A nanobody at the surface of a NUMOD4 domain

A protein surface that mixes nonpolar side chains, charges and exposed backbone poses a double problem. A binder must cover the nonpolar groups closely while replacing the hydrogen bonds that polar groups lose as water leaves. Here the surface belonged to a NUMOD4 domain-containing protein from Bacillota, and the binder was a nanobody. All structures and binding outcomes were predictions, with no experimental measurements behind them.

Target sequence: MIEIWRNIKDYEGLYQVSNCGRVKRLSNNRQMKEKILRSVKHGRGYLKIGLHKNGSQKDYFIHRLVAQAFIINPINLPEVNHRDENKHNNNISNLEWCSSKYNANYGTRNERCHLYKDKNIILASY

Starting nanobody: QVQLQESGGGLVQAGGSLRLSCAASGNISLALSSGWYRQAPGKEREFVAAIMLFGRTIYADSVKGRFTISRDNAKNTVYLQMNSLKPEDTAVYYCASDGDYYWGQGTQVTVSS

Co-folded model of the target and the binder:
Amino acid sequence: MIEIWRNIKDYEGLYQVSNCGRVKRLSNNRQMKEKILRSVKHGRGYLKIGLHKNGSQKDYFIHRLVAQAFIINPINLPEVNHRDENKHNNNISNLEWCSSKYNANYGTRNERCHLYKDKNIILASY
Amino acid sequence: QVQLQESGGGLVQAGGSLRLSCAASGNISLALSSGWYRQAPGKEREFVAAIMLFGRTIYADSVKGRFTISRDNAKNTVYLQMNSLKPEDTAVYYCASDGDYYWGQGTQVTVSS
């Protein structure tokens, strides 16, 4: 799969995220060159990154940045699951939007996605 | 500067068919995740269909079996084939890409009884 970069919402022109789980800072005209940022491990094993805007920094989970940039979320599901249970694998192919209940129970009930149904939407998963 | 452009809407009799197209320009790739939403007058925008990475498809119950989403990666274009159209399918149809971040301007579909 070719690596593709997308703007991060609210950080257009400042940062992009790739479908492979990388985050880059975009160049500016004078002082900053484009740079692939290093992620930091969160205490629960997820990878996170700090993004700066307007003089302040906010931390974001990379798996959420990837899913928000690349995976449409038609019923506005709140969480992002790692399909292989490797929290460092933030490739788009390993990520899916899911409910909080499904995400908390994943791994011991791999068919959980087909047990969770919205009345008006059928969620497909493989 | 990023643009999604829908086309193919129009007026059609109930039971008829239409094919919608959505073409992307700029650095948008419709090959990853894209879909269709619709909004009837006075109603909230609702999901219609999505096509995911590797071709997995998702449909709203109201269109399942009648509508088919497909994608041509070489043309960077996603399609919605709408068969067996009903008056309740009347709406403006919007193309969306990449986590609902990029949206088109919409194309009107009107189904007369």

Numbering ran sequentially along each chain, not by an antibody scheme. Every mutation was made in the best nanobody so far, called the reference.

The first trial was R56Y+S97M+D100W. Binder R56 in CDR2 had rested on target A124; in CDR3, D100 had met target I72 and S97 lacked a regular partner. With these mutations, predicted binding weakened sharply. No reliable pose emerged, so the cause could not be assigned.

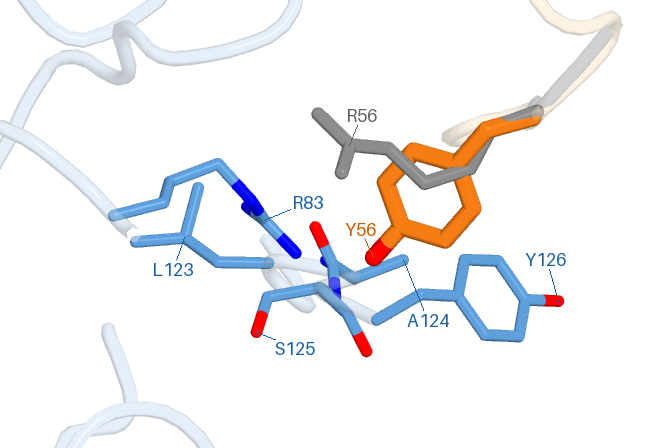
R56Y laid onto the earlier pose near target A124 and Y126, with the old side chain gray, the new one orange and target residues blue. In every panel, a dashed line is a polar contact in that particular model; the discussion ignores those that don't recur across predictions.

L32Y+L53M+D98G altered all three CDRs. Binder L32 had touched target F70 and I92, L53 had touched target I92 and S93, and D98 had formed a salt bridge with target R6. The combination was expected to improve binding and became the reference. Y32 kept the leucine's partners, reached target I4 and hydrogen-bonded to target N19, while M53 retained its neighbors. Target R6 lost the salt bridge and a hydrogen bond to binder N27, but bonded to binder S29 and S97 instead. Tyrosine plausibly suited a nonpolar patch with a polar rim, although its contribution was not isolated.

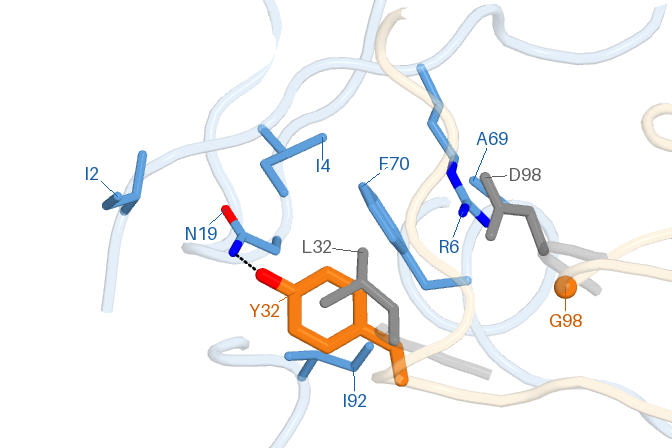
L32Y and D98G among target I4, R6, N19, F70 and I92.

S29P replaced a CDR1 serine whose backbone had hydrogen-bonded to target R6. Relative to the reference, it strengthened the predicted association and was carried forward. Proline only grazed target R6, but binder S33 gained a hydrogen bond to the target F70 backbone, and Y32 settled against target N19. Proline restricts backbone rotation and may have favored a better-fitting loop shape.

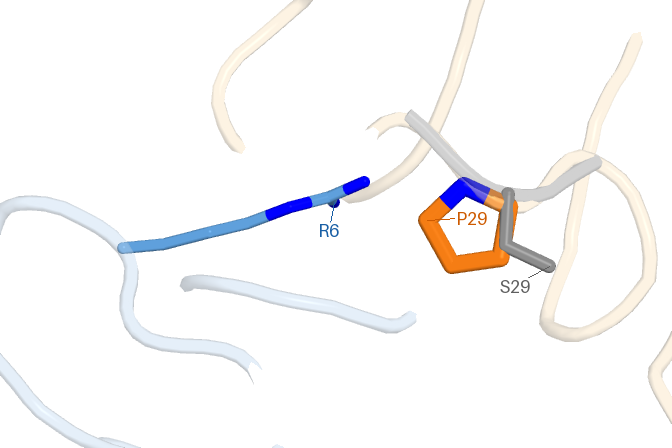
S29P beside target R6, with the old binder laid onto the new pose.

G35D changed a glycine at the end of CDR1 that had lightly touched target I72. The variant's modelled grip loosened greatly, and it was discarded. It had no dependable pose, but burying a carboxylate beside isoleucine would probably have been costly.

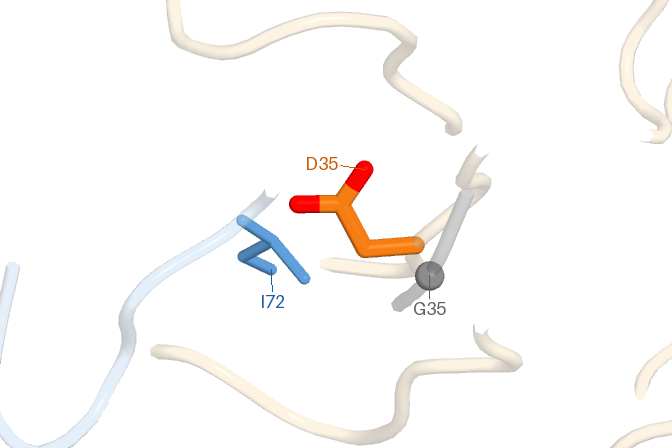
G35D beside target I72.

S33N replaced the CDR1 serine that had lain against target I72 and hydrogen-bonded to the backbone of target F70 and I72. Once it was introduced, the nanobody became a much weaker predicted binder, so serine stayed. Asparagine kept the bond to target F70 and touched target I71 but lost I72, while binder Y32 lost packing against target N19 and F70. The longer amide apparently could not reproduce serine's close fit.

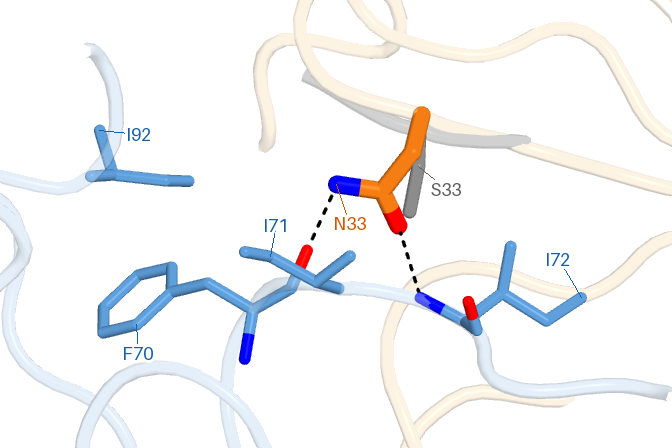
S33N near target F70, I71 and I72.

S33N+M53F+Y101D changed the same serine, along with M53, which had touched target I92 and S93, and Y101, a CDR3 residue then without a steady partner. The variant behaved as a compromised binder in the calculation and was dropped. The pose shifted: N33 made no hydrogen bonds to the target backbone, F53 kept only target S93, D101 found no partner, and binder Y32 lost its bond to target N19. The previous trial made S33N a likely contributor.

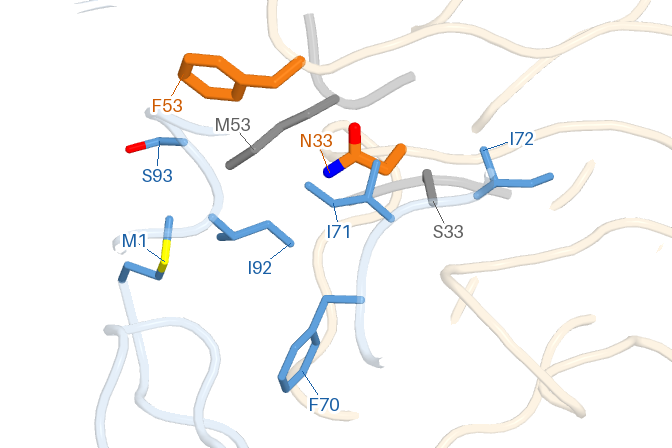
S33N and M53F near target F70, I71, I92 and S93.

In Y32F+G35A+G98F, the original tyrosine had contacted target I4, N19, F70 and I92. Binder G35 had brushed target I72, and G98 had skimmed target R6 and A69 through I72. With these mutations, predicted binding held about steady, and the reference stood. In a shifted pose, F98 took over the tyrosine's patch, F32 met target M1, I92 and S93, and A35 remained marginal. Binder S33 lost its bonds to the target backbone, while G99 gained one to target F70. The new aromatic packing may have offset the losses.

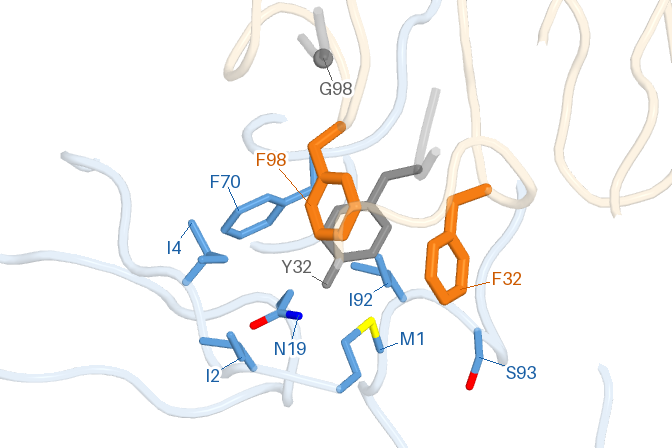
Y32F and G98F among target M1, I4, N19, F70 and I92.

D100E lengthened a CDR3 side chain that had only brushed target Q68. It was expected to leave binding essentially as it was and was not kept. Glutamate formed a salt bridge with target K9, while binder I58 lost contact with target L123. An exposed ion pair competes with water, which may explain the lack of net gain.

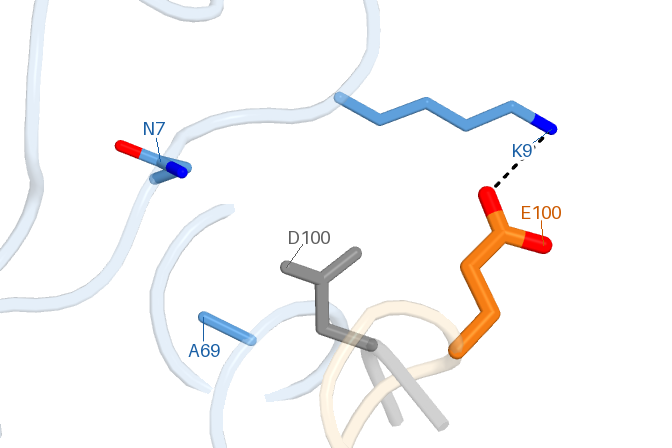
D100E near target N7, K9 and A69.

Y32H+R56Y+T57S replaced the tyrosine bonded to target N19 and two CDR2 residues: R56, then resting on target Y126, and T57, whose backbone had paired with that of target A124. Relative to the reference, it weakened the computed association and was rejected. H32 still touched target N19, F70 and I92, but without the hydrogen bond or the reach to target I4. Y56 and S57 merely grazed target I121, and binder S33 lost its bond to target F70. Losses in either loop could have been responsible.

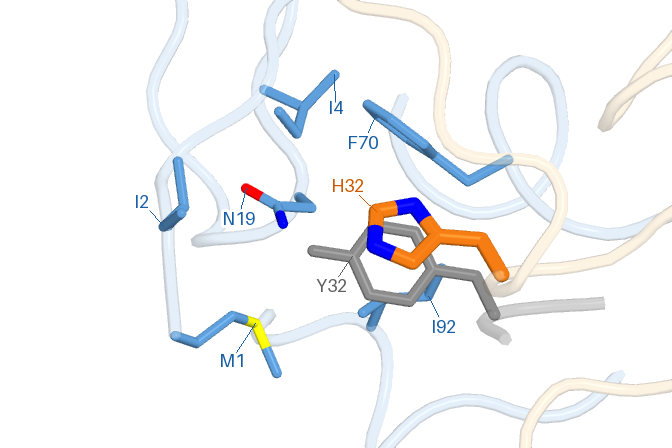
Y32H among target I4, N19, F70 and I92.

F54R replaced a CDR2 phenylalanine that had leaned on target S93. The variant's predicted grip tightened, and it became the reference. Arginine formed a salt bridge with target E96 and lay against target R83. Pairing with the carboxylate apparently outweighed repulsion from the neighboring arginine, suiting this polar edge better than a phenyl ring had.

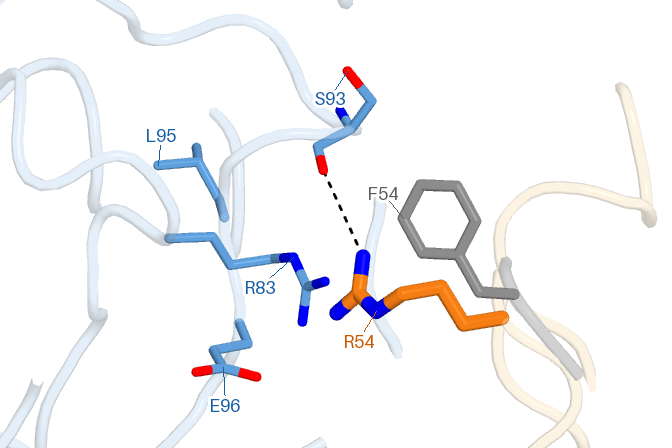
F54R near target R83, S93 and E96.

I58L moved the branch of a CDR2 side chain that had touched target P74 and Y126. Once it was introduced, the nanobody was predicted to bind neither more tightly nor more weakly, and the reference was retained. Leucine met the same partners, suggesting that either aliphatic shape fitted.

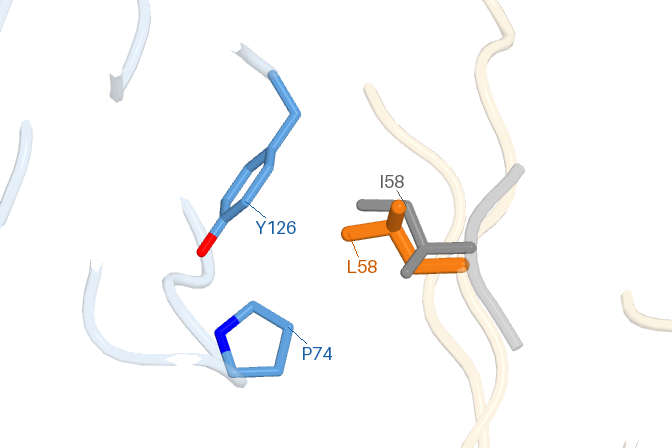
I58L beside target P74 and Y126.

Next came S34A+D100L+Y101D. In the current reference, S34 of CDR1 had grazed target I72, D100 had acquired a salt bridge with target K9, and Y101 had lain against target K9 and E12, hydrogen-bonding to the latter. The variant behaved as a poorer binder in the model and was set aside. A34 still grazed target I72, but neither L100 nor D101 held a partner. Leucine could not pair with lysine, and aspartate may have been repelled by target E12, though neither effect was tested alone.

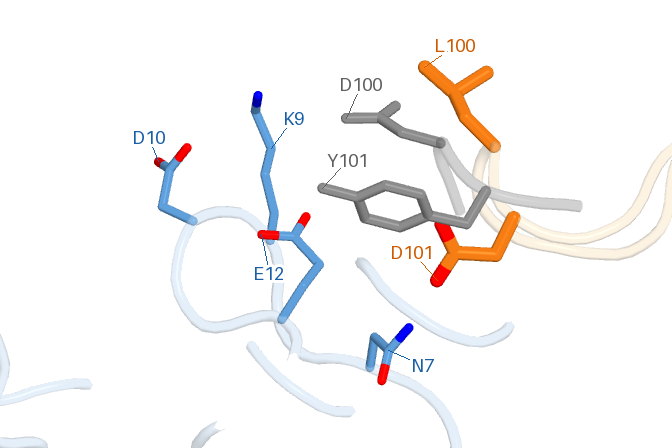
D100L and Y101D near target K9, D10 and E12.

M52F replaced a CDR2 methionine that had rested against target Y126. With this mutation, computed binding held roughly steady, leaving the reference in place. The ring additionally reached target I71 and I72, and the contacts did not explain why broader coverage brought no clear benefit.

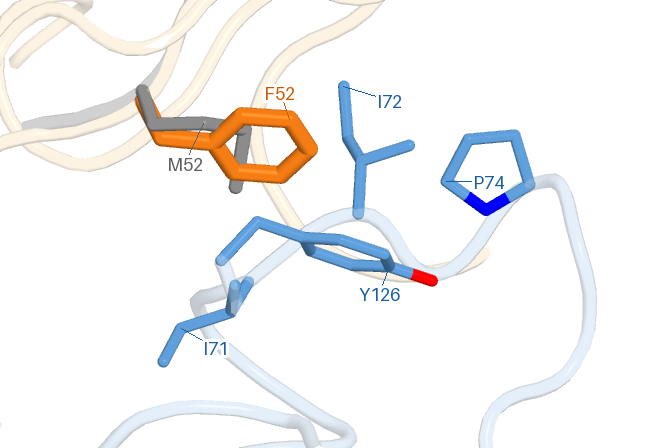
M52F among target I71, I72, P74 and Y126.

A31S added a hydroxyl to a CDR1 residue with no lasting target contact. It was expected to leave binding about the same and was not adopted. Serine also found no partner, probably because it lay too far from the target.

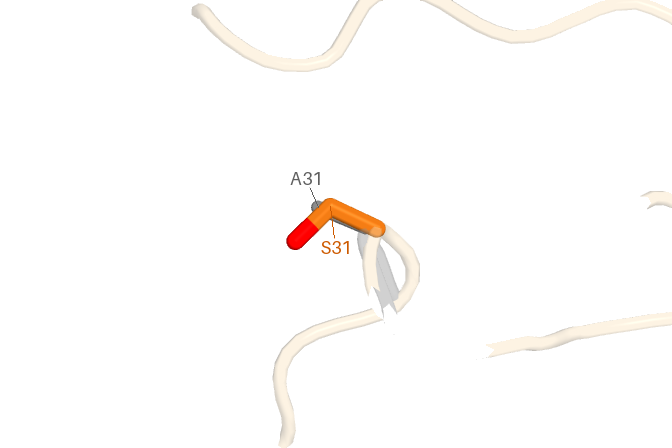
A31S, with no target residue close enough to be drawn.

In M52F+R56I+G98Y, the methionine had touched target Y126, the arginine had by then hydrogen-bonded to the target S125 backbone, and the glycine had skimmed target R6 and A69 through I72. Relative to the reference, the combination greatly weakened the predicted association and was discarded. The pose shifted, with F52 on target I71 and I72, I56 on target L123, and Y98 on target I4, F70 and I92. Binder Y32 lost target I4 and its bond to target N19. Competition between the tyrosines was one possible cause, and loss of the arginine's hydrogen bond another.

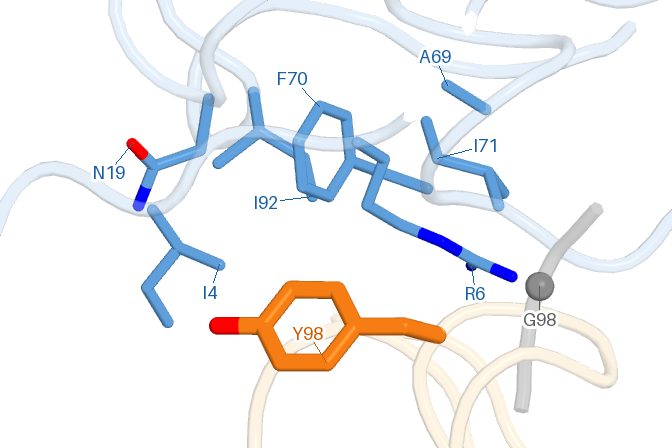
G98Y among target I4, N19, F70 and I92.

S34A+M52F+I58L changed the serine that had grazed target I72, the methionine on target Y126, and the isoleucine on target P74 and Y126. The variant's modelled grip tightened, and it became the reference. F52 spanned target I71, I72, P74 and Y126, L58 kept target Y126, and A34 still made only glancing contact. Binder S33 and A50 gained packing against target I71 and I72, respectively. Since neither M52F nor I58L had helped alone, the gain may have come from their joint fit or from S34A, which was never isolated.

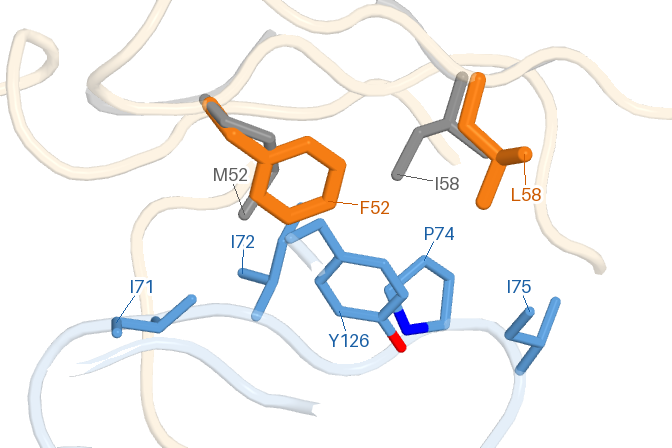
M52F and I58L among target I71, I72, P74 and Y126.

This design was the best overall. It carried S29P+L32Y+S34A+M52F+L53M+F54R+I58L+D98G and was predicted to bind far better than the starting nanobody, through a confidently modelled interface.

Final nanobody: QVQLQESGGGLVQAGGSLRLSCAASGNIPLAYSAGWYRQAPGKEREFVAAIFMRGRTLYADSVKGRFTISRDNAKNTVYLQMNSLKPEDTAVYYCASGGDYYWGQGTQVTVSS

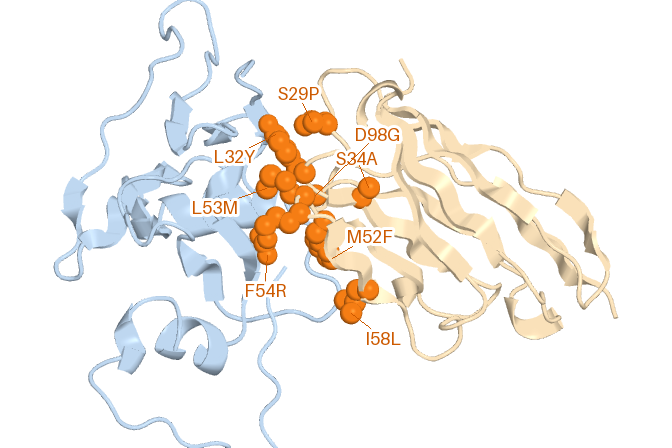
The final complex, with the target pale blue, the binder pale orange and side chains that differ from the start as orange spheres.

The predictions favored a nonpolar center held by well-placed polar contacts. In binder CDR1, this meant proline at 29, tyrosine at 32 to cover target F70 and I92 while bonding to target N19, and a compact serine at 33 to engage the target backbone. In CDR2, they favored methionine at 53 against target I92, arginine at 54 opposite target E96, and phenylalanine at 52 across target I71, I72, P74 and Y126 when accompanied by binder A34 and L58. Binder R56, D100 and Y101 completed the rim against target S125, K9 and E12, respectively.

The predictions disfavored aspartate at binder position 35 and asparagine at 33, as well as combinations that removed those rim contacts. Variants with an aromatic residue at 98 shifted the pose without gain, suggesting that the patch around target F70 and I92 was adequately served by the ring at binder position 32.